# Side-chain replacements in a nanobody against a Chlamydiota acylphosphatase

A surface that mixes hydrocarbon with charge poses an awkward problem: covering nonpolar side chains is favorable, but stripping water from the polar groups beside them has a cost. The site considered here, on an acylphosphatase from Chlamydiota, was such a surface, with leucine and isoleucine lying among charged and polar residues along a helix and a neighboring strand. All structures and binding outcomes below were computed, and none was measured in an experiment.

Target sequence: MKEIIQLHAVFKGNVQGVFFRQHIKEYAEKLNVKGYVKNLKNGSVEMIAISDKQTLQTLLDQIIKKPGQGSISNIEKNYSKQNLKKFENFEILY

Starting nanobody (VHH): EVQLVESGGGLVQPGGSLRLSCAASGFLFQLYYLSWVRQAPGKGLEWIGRISDEGSTNYNPSLKSLVTISRDNSKNTLYLQMNSLRAEDTATYYCARPRGLDTENLPGLGTLAYWGQGTTVTVSS

Modelled complex:
């Protein structure tokens, strides 16, 4: 049985102003992953994604393989099983 | 390019211990499961175990008492600690990485796409 968990990821690199969040949203929707992405003031992009770990790993793999016009230099990530927020969609937050 | 370089092999006496290292470059090390595999002279490949992106380990049951796998993401380095070595542990030891992040269902060799050149361990008196 697949357990639903939260992935909190922060993408570093050339990730703002290059349609990176739109690429992530497209991948997340294809995989039926809920959550959000948003730009952070320090130039990185934050993602919250809710699914089983296998699906979340698939999502990350797709983002890394095809980041669009951006480039990823590092990813900080943490998985959590507690206090999961519910989302109806995967959204870009401003 | 993905590179994996093993080191730390050599001659060790029966009952001895040895730590092997695998230096990785060319990919986001912290995201990948990583595996150790060995090949004894004249034998096929034998999967030793793997370590997840979060540090959880899974071992070949026949080798579980012999080995401990660890990783240091700050150094992009995978480790294999071996204890109580026997002559049958003489082999070339490889580190390996799967093609993608999606490897949870396959203990063993089936998903491994990138390999080092290996480091040789000889257990002999």
């Amino acid at each position: 049985m697949k357990e639903i968990i939260q992935l909190h990821a922060v993408f570093k690199g050339n990730v703002q102003g290059v349609f990176f969040r739109q690429h992530i949203k497209e991948y997340a929707e294809k995989l039926n992953v809920k959550g959000y992405v948003k730009n952070l003031k320090n130039g990185s992009v934050e993602m919250i994604a809710i699914s089983d770990k296998q699906t979340l790993q698939t999502l990350l793999d797709q983002i890394i393989k095809k980041p669009g016009q951006g480039s990823i230099s590092n990813i900080e990530k943490n998985y959590s099983k507690q206090n999961l927020k519910k989302f109806e969609n995967f959204e870009i937050l401003y | 390019e993905v590179q994996l370089v093993e080191s730390g092999g050599g001659l060790v006496q029966p009952g001895g211990s040895l730590r092997l290292s695998c230096a990785a470059s060319g990919f986001l090390f912290q995201l990948y499961y990583l595996s150790w595999v060995r090949q004894a002279p004249g034998k096929g490949l034998e999967w030793i175990g793997r370590i997840s992106d979060e540090g959880s380990t899974n071992y070949n049951p026949s080798l579980k008492s012999l080995v401990t796998i660890s990783r240091d993401n700050s150094k992009n380095t995978l480790y294999l600690q071996m204890n109580s070595l026997r002559a049958e542990d003489t082999a070339t030891y490889y580190c390996a990485r799967p093609r993608g992040l999606d490897t949870e269902n396959l203990p063993g060799l089936g998903t491994l796409a990138y390999w080092g050149q290996g480091t040789t361990v000889t257990v002999s008196s």

Numbering runs sequentially along each chain and follows no antibody scheme. At the start, the binder's CDR1 loop lay against the target's strand and I64, CDR2 met target K53, K77 and Y79, and CDR3 followed the helix. Each variant was made from, and compared with, the best design so far.

## Variant 1: D53S and E104R

Binder D53, in CDR2, formed salt bridges with target K53 and K77 and rested against the latter, while binder E104, in CDR3, touched target Q54. Replacing both had a strongly negative predicted effect, and neither replacement was kept. No reliable bound arrangement emerged. Removing acids and adding an arginine near lysines probably spoiled the charge match, though this variant could not apportion the blame.

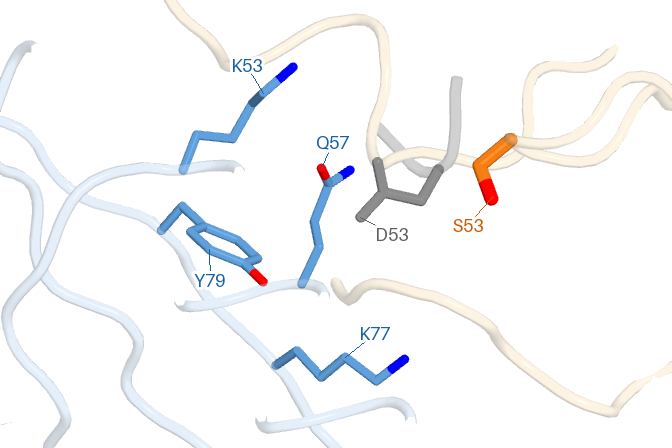
D53S, with the old side chain in gray, the new one in orange, and target K53, Q57, K77 and Y79 in blue. These views use one predicted model apiece and draw its polar contacts as dashes; the text follows the consensus of the predictions, so the two can differ.

## Variant 2: E54T

The neighboring CDR2 acid, E54, paired with target K53 and lay against target Y79. With threonine there, the predicted effect was strongly negative, so the starting design stood. The binder could not be placed with confidence. Threonine is short and uncharged, and the loss of the ion pair was a likely cause.

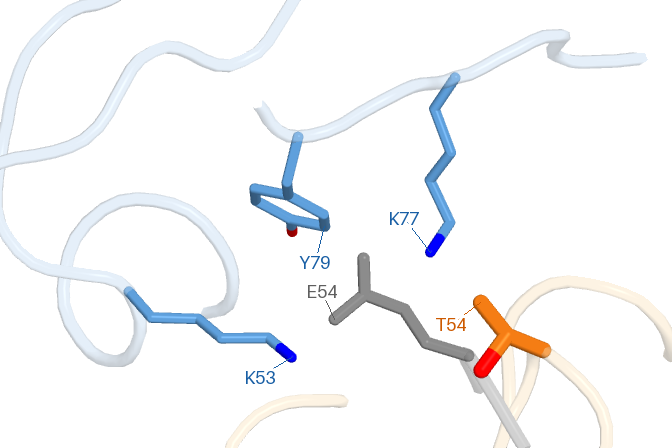
E54T beside target K53, K77 and Y79.

## Variant 3: L28F

In CDR1, L28 made nonpolar contact with I75 on the target's strand. The predicted effect of phenylalanine was positive, and this variant became the best design so far. F28 kept that contact and also reached target I64, I72 and S73. The larger, flat ring probably covered the hydrophobic patch between helix and strand more fully, outweighing a lost hydrogen bond between binder Q30 and target N74.

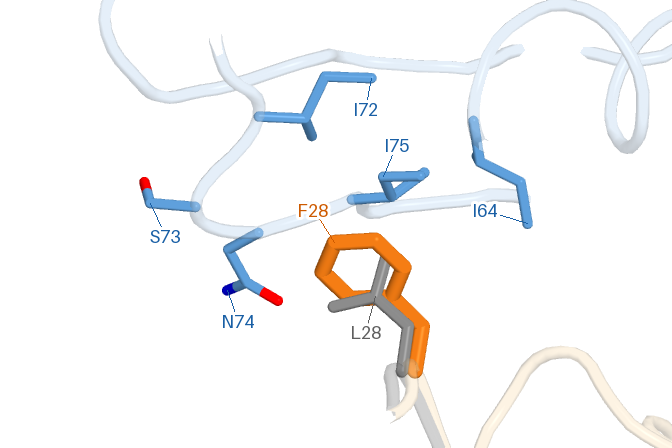
L28F among target I64, I72, S73, N74 and I75.

## Variant 4: Q30N

Binder Q30, also in CDR1, still formed a hydrogen bond to the backbone of target I75. Shortening it to asparagine had an essentially neutral predicted effect, and the variant was set aside. N30 made the same bond, suggesting that either amide could reach. Binder F28 gained contact with target N74, and binder L31 with target I75, without evident benefit.

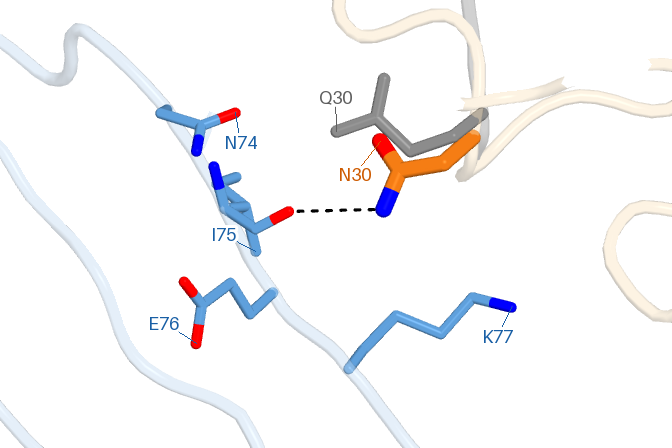
Q30N alongside target N74, I75, E76 and K77.

## Variant 5: Q30N and D102F

Here the replacement of binder Q30, bonded to the target's I75 backbone, was combined with that of CDR3 residue D102, which by now only grazed target Q57. Together they had a positive predicted effect, and both were carried forward.

N30 retained the backbone bond, the CDR1 contacts gained in variant 4 reappeared, and F102 settled against target Q54. Since Q30N alone had been neutral, the gain probably came from D102F, at least in this combination. An aspartate with no charged partner is costly to desolvate, whereas a ring can lie against a glutamine's methylene groups.

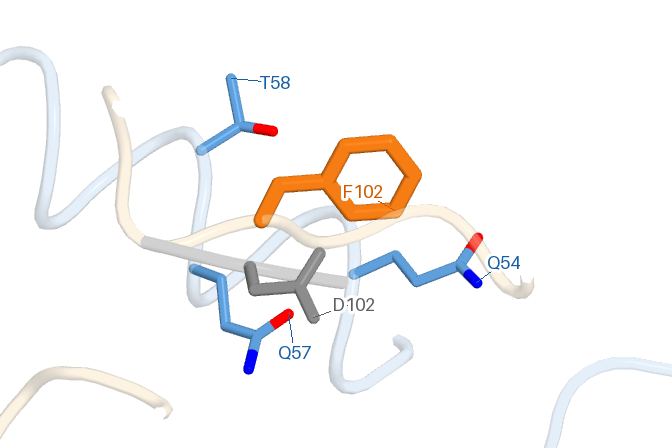
D102F near target Q54, Q57 and T58.

## Variant 6: L31E

L31, in CDR1, nestled against target I64, I75 and K77. Glutamate proved strongly negative in its predicted effect, and leucine stayed. The modelled complex had no dependable geometry. Although a nearby lysine might seem to invite an acid, the carboxylate would probably have been pressed against isoleucines, which cannot replace its lost water.

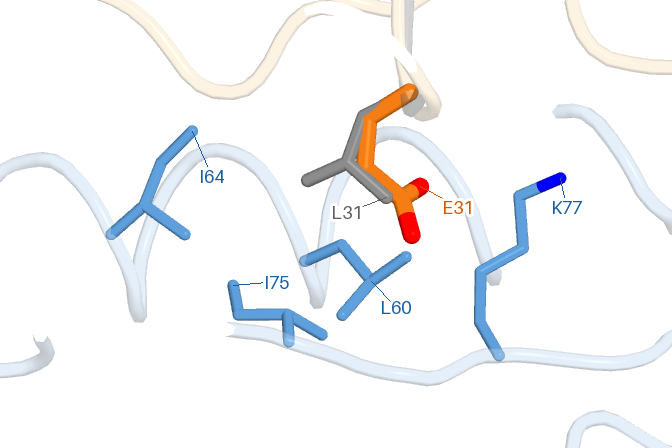
L31E laid onto the earlier design's pose, with target L60, I64, I75 and K77.

## Variant 7: R99K and F102R

Within CDR3, R99 used its backbone to hydrogen-bond to target K65, and F102 touched target Q54. The pair of replacements had little net predicted effect and was not retained.

K99 had no lasting target contact, and binder L31 lost touch with target I64. R102, however, formed hydrogen bonds to target Q54 and T58 and lay along Q57 and T58. Gains and losses may have cancelled, but the replacements were not examined separately.

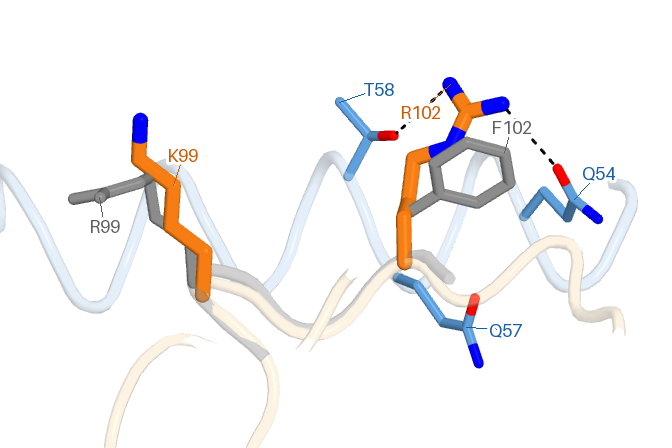
F102R and R99K, with target Q54, Q57 and T58.

## Variant 8: L31I

Binder L31, in contact with target I64, I75 and K77, was exchanged for its isomer. The predicted effect was negative, so leucine remained. I31 touched only target K77. Isoleucine branches closer to the backbone, and that shape apparently kept it from the target's isoleucines despite its similar hydrophobicity.

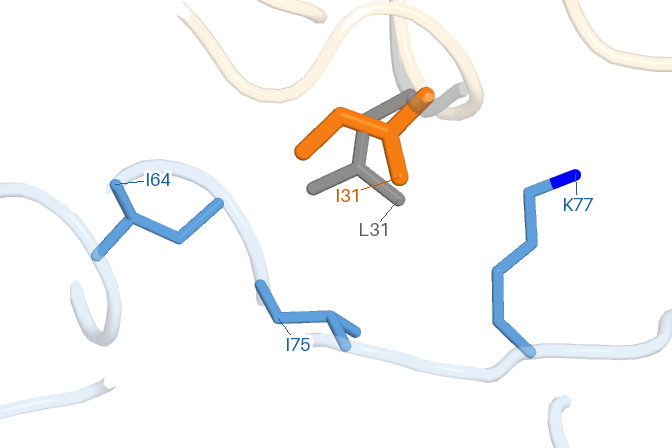
L31I next to target I64, I75 and K77.

## Variant 9: D53L

Leucine took the place of binder D53, the salt-bridge partner of target K53 and K77. A large negative predicted effect followed, and the variant was dropped. No trustworthy placement of the binder was found. Leucine roughly resembles aspartate in outline, which pointed to the missing charge as the problem.

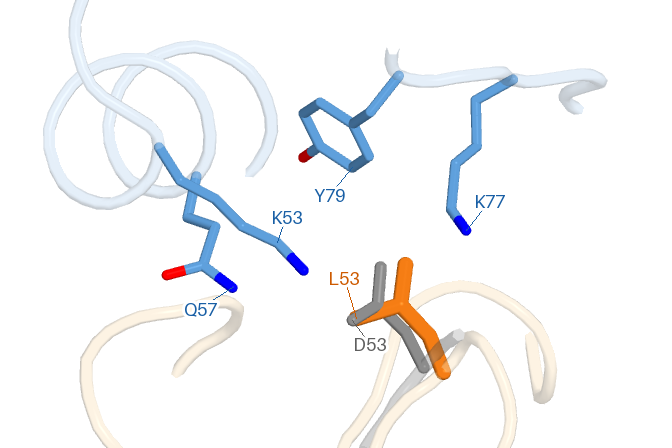
D53L superimposed on the earlier design's pose, with target K53, Q57, K77 and Y79.

## Variant 10: F28I

The ring of binder F28 spanned target I64, I72, S73, N74 and I75. For isoleucine, the predicted effect was strongly negative, and phenylalanine was kept. I28 reached only target I75. Like the original leucine, it seemed too small to cover the patch from strand to helix.

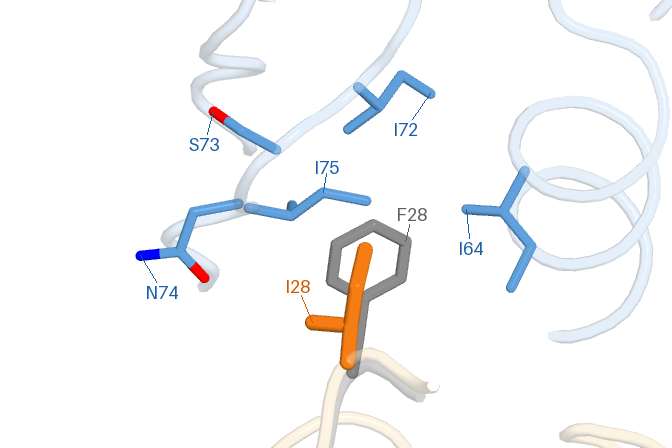
F28I with target I64, I72, S73, N74 and I75.

## Variant 11: G100T

G100, in CDR3, made only glancing contact with D61 and K65 on the target's helix. Threonine brought a positive predicted effect and joined the best design so far.

T100 rested against target D61, and binder F102 now lay on target Q57 and T58, although binder F28 lost contact with target S73. A side chain here may have filled a gap, and because glycine is unusually flexible, replacing it may also have steadied the loop.

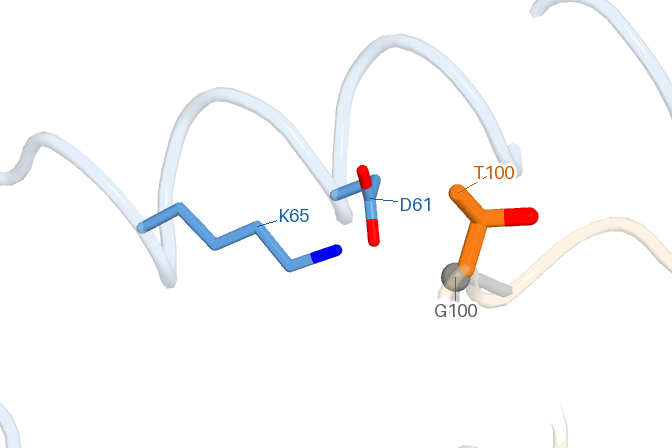
G100T beside target D61 and K65.

## Variant 12: D53T

Binder D53, still bridging target K53 and K77, was replaced by a small polar residue. The predicted effect was negative and large, leaving aspartate in place. How this variant would sit on the target remained uncertain. A hydroxyl can accept a hydrogen bond from lysine, but it probably could not substitute for a full negative charge.

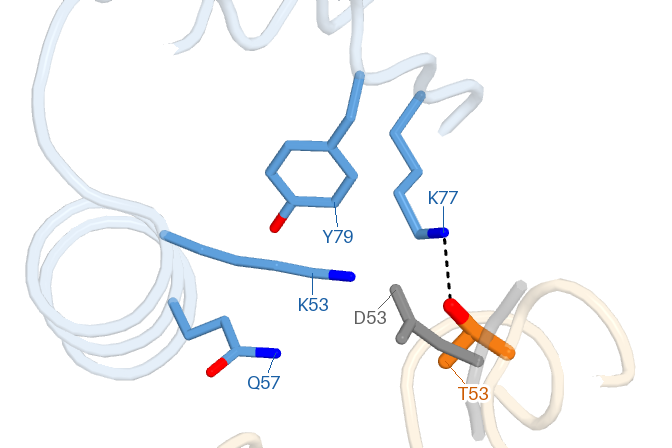
D53T near target K53, Q57, K77 and Y79.

## Variant 13: F28I and T100A

Binder F28 covered target I64, I72, N74 and I75, while binder T100 leaned on target D61. Shrinking both gave a strongly negative predicted effect, and neither replacement was adopted.

I28 held only target I75, A100 scarcely reached target D61, and binder F102 lost target T58. Given variant 10, F28I could plausibly explain much of the decline, so the cost of T100A remained unknown.

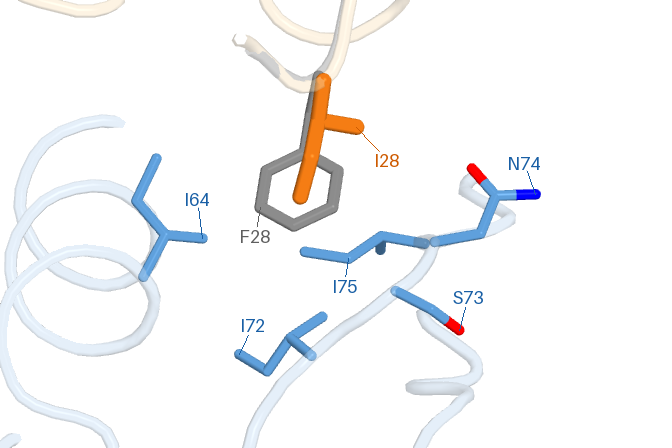
F28I amid target I64, I72, S73, N74 and I75.

## Variant 14: D53I

Besides pairing with target K53 and K77, binder D53 lay against the K77 side chain. Isoleucine here was strongly negative in predicted effect and was discarded. The computation yielded no convincing complex. Whatever hydrocarbon contact isoleucine could offer a lysine presumably fell short of replacing the salt bridges.

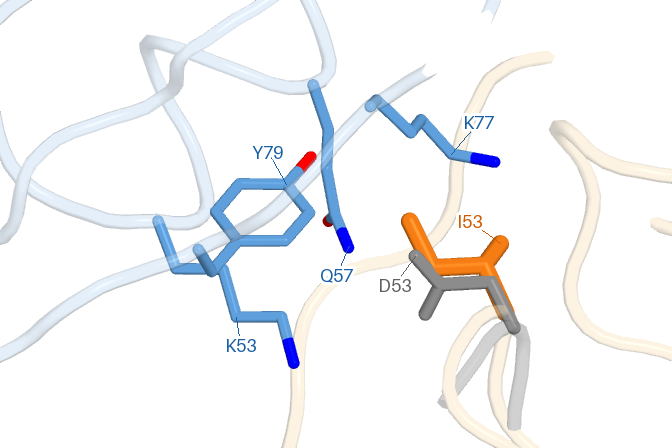
D53I with target K53, Q57, K77 and Y79.

## Variant 15: F28W

Binder F28, seated on target I64, I72, N74 and I75, was enlarged to tryptophan. This had a large negative predicted effect, so F28 stayed. W28 touched all the same residues and target S73 too, so the contacts did not explain the result. The bulkier indole may have fitted with strain or buried its NH group without a partner.

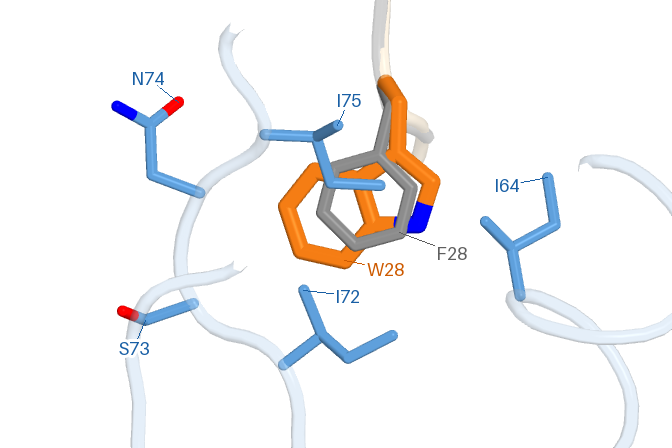
F28W against target I64, I72, S73, N74 and I75.

## Variant 16: E104L

By this stage, E104 in CDR3 merely brushed target Q54. The predicted effect of leucine was about neutral, and glutamate was retained. L104 made no persistent contact with the target, suggesting a peripheral position where neither side chain contributed much.

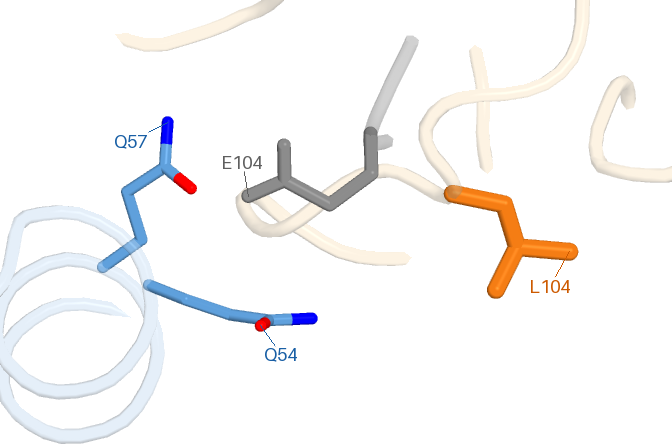
E104L with target Q54 and Q57.

## Variant 17: F102I

Binder F102 lay across Q57 and T58 on the target's helix. Switching to isoleucine left the prediction about level, and the best design so far was unchanged. I102 contacted target Q54, Q57, T58 and D61. This stretch of helix apparently did not require an aromatic partner, and touching more residues brought no advantage in itself.

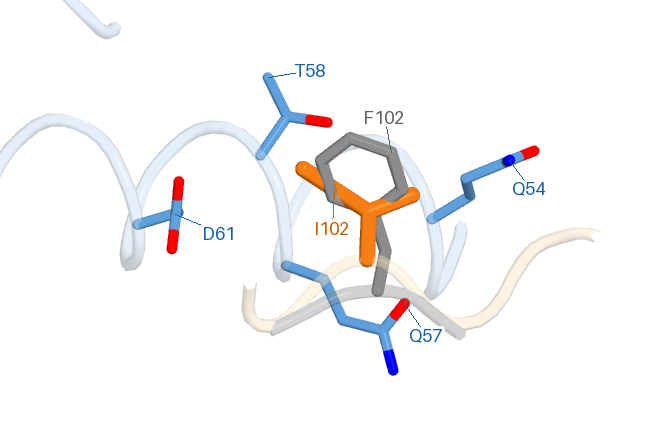
F102I along target Q54, Q57, T58 and D61.

## Variant 18: L31D

Aspartate replaced binder L31 where it met target I64, I75 and K77. The result was a strongly negative predicted effect, and leucine was kept. No bound orientation could be assigned with confidence. As with glutamate, the likely penalty was lost nonpolar contact combined with a charge beside the target's isoleucines.

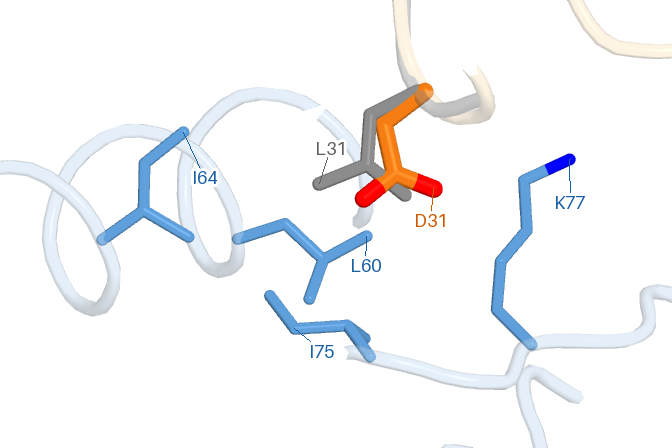
L31D overlaid on the earlier design's pose, with target L60, I64, I75 and K77.

## Variant 19: T100R

Binder T100 sat against the acidic target residue D61. Arginine had a roughly neutral predicted effect, so threonine remained.

R100 only skimmed target D61 and formed no salt bridge. Binder L31 and L101 both lost contact with target I64, and the backbone bond from binder R99 to target K65 disappeared. The contacts did not explain why these losses cost so little.

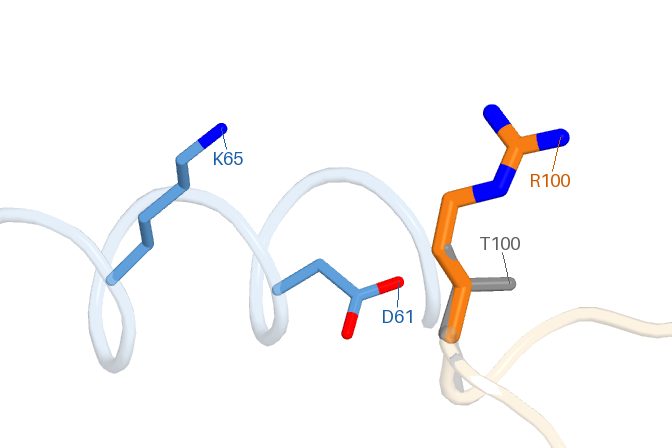
T100R near target D61 and K65.

## The final design: L28F, Q30N, G100T and D102F

The best design overall was variant 11. It had a confidently modelled interface, and its predicted binding was far better than that of the starting nanobody.

Final sequence: EVQLVESGGGLVQPGGSLRLSCAASGFFFNLYYLSWVRQAPGKGLEWIGRISDEGSTNYNPSLKSLVTISRDNSKNTLYLQMNSLRAEDTATYYCARPRTLFTENLPGLGTLAYWGQGTTVTVSS

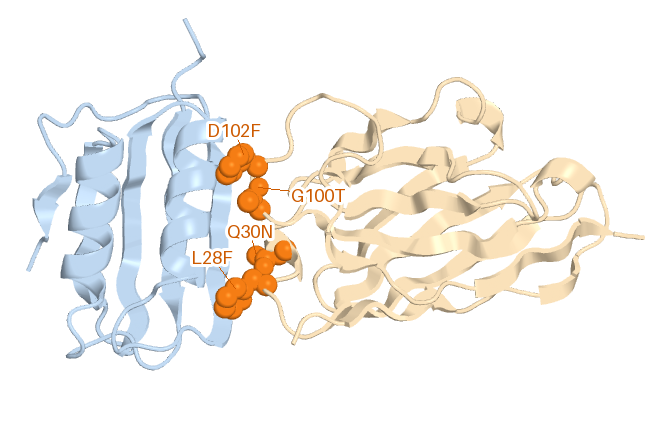
The whole final complex, with the target in pale blue, the binder in pale orange, and the side chains that differ from the start as orange spheres.

## What this target wants from a binder

The predictions favored closely fitted hydrophobic side chains in CDR1, over target I64 and I75. Binder position 28 did best with phenylalanine, ahead of both the smaller aliphatic residues and tryptophan. Position 31 favored leucine over isoleucine and strongly disfavored acids. Beside them, either asparagine or glutamine at position 30 could bond to the target's strand backbone, and binder Y32, never varied, touched target I64.

In CDR2, the predictions favored keeping both carboxylates: D53 for target K53 and K77, and E54 for target K53. Every variant that removed either fared far worse, whether the incoming residue was polar or hydrophobic.

CDR3 was more tolerant where it was varied. Threonine was preferred to glycine at position 100, with arginine about equal to threonine. Position 102 favored phenylalanine or isoleucine over the original aspartate, and position 104 accepted glutamate or leucine. Binder L101 lay against target Q57, L60, D61 and I64 and bonded to D61 through its backbone, though its importance was never tested.

Overall, the predictions favored matching each part of the site separately, with acids where the target's K53 and K77 meet, nonpolar groups of suitable shape on its isoleucines, and a loop resting along its helix. The changes to avoid were neutralizing the CDR2 acids, placing an acid on the hydrophobic patch, and altering the size of the ring that covered it.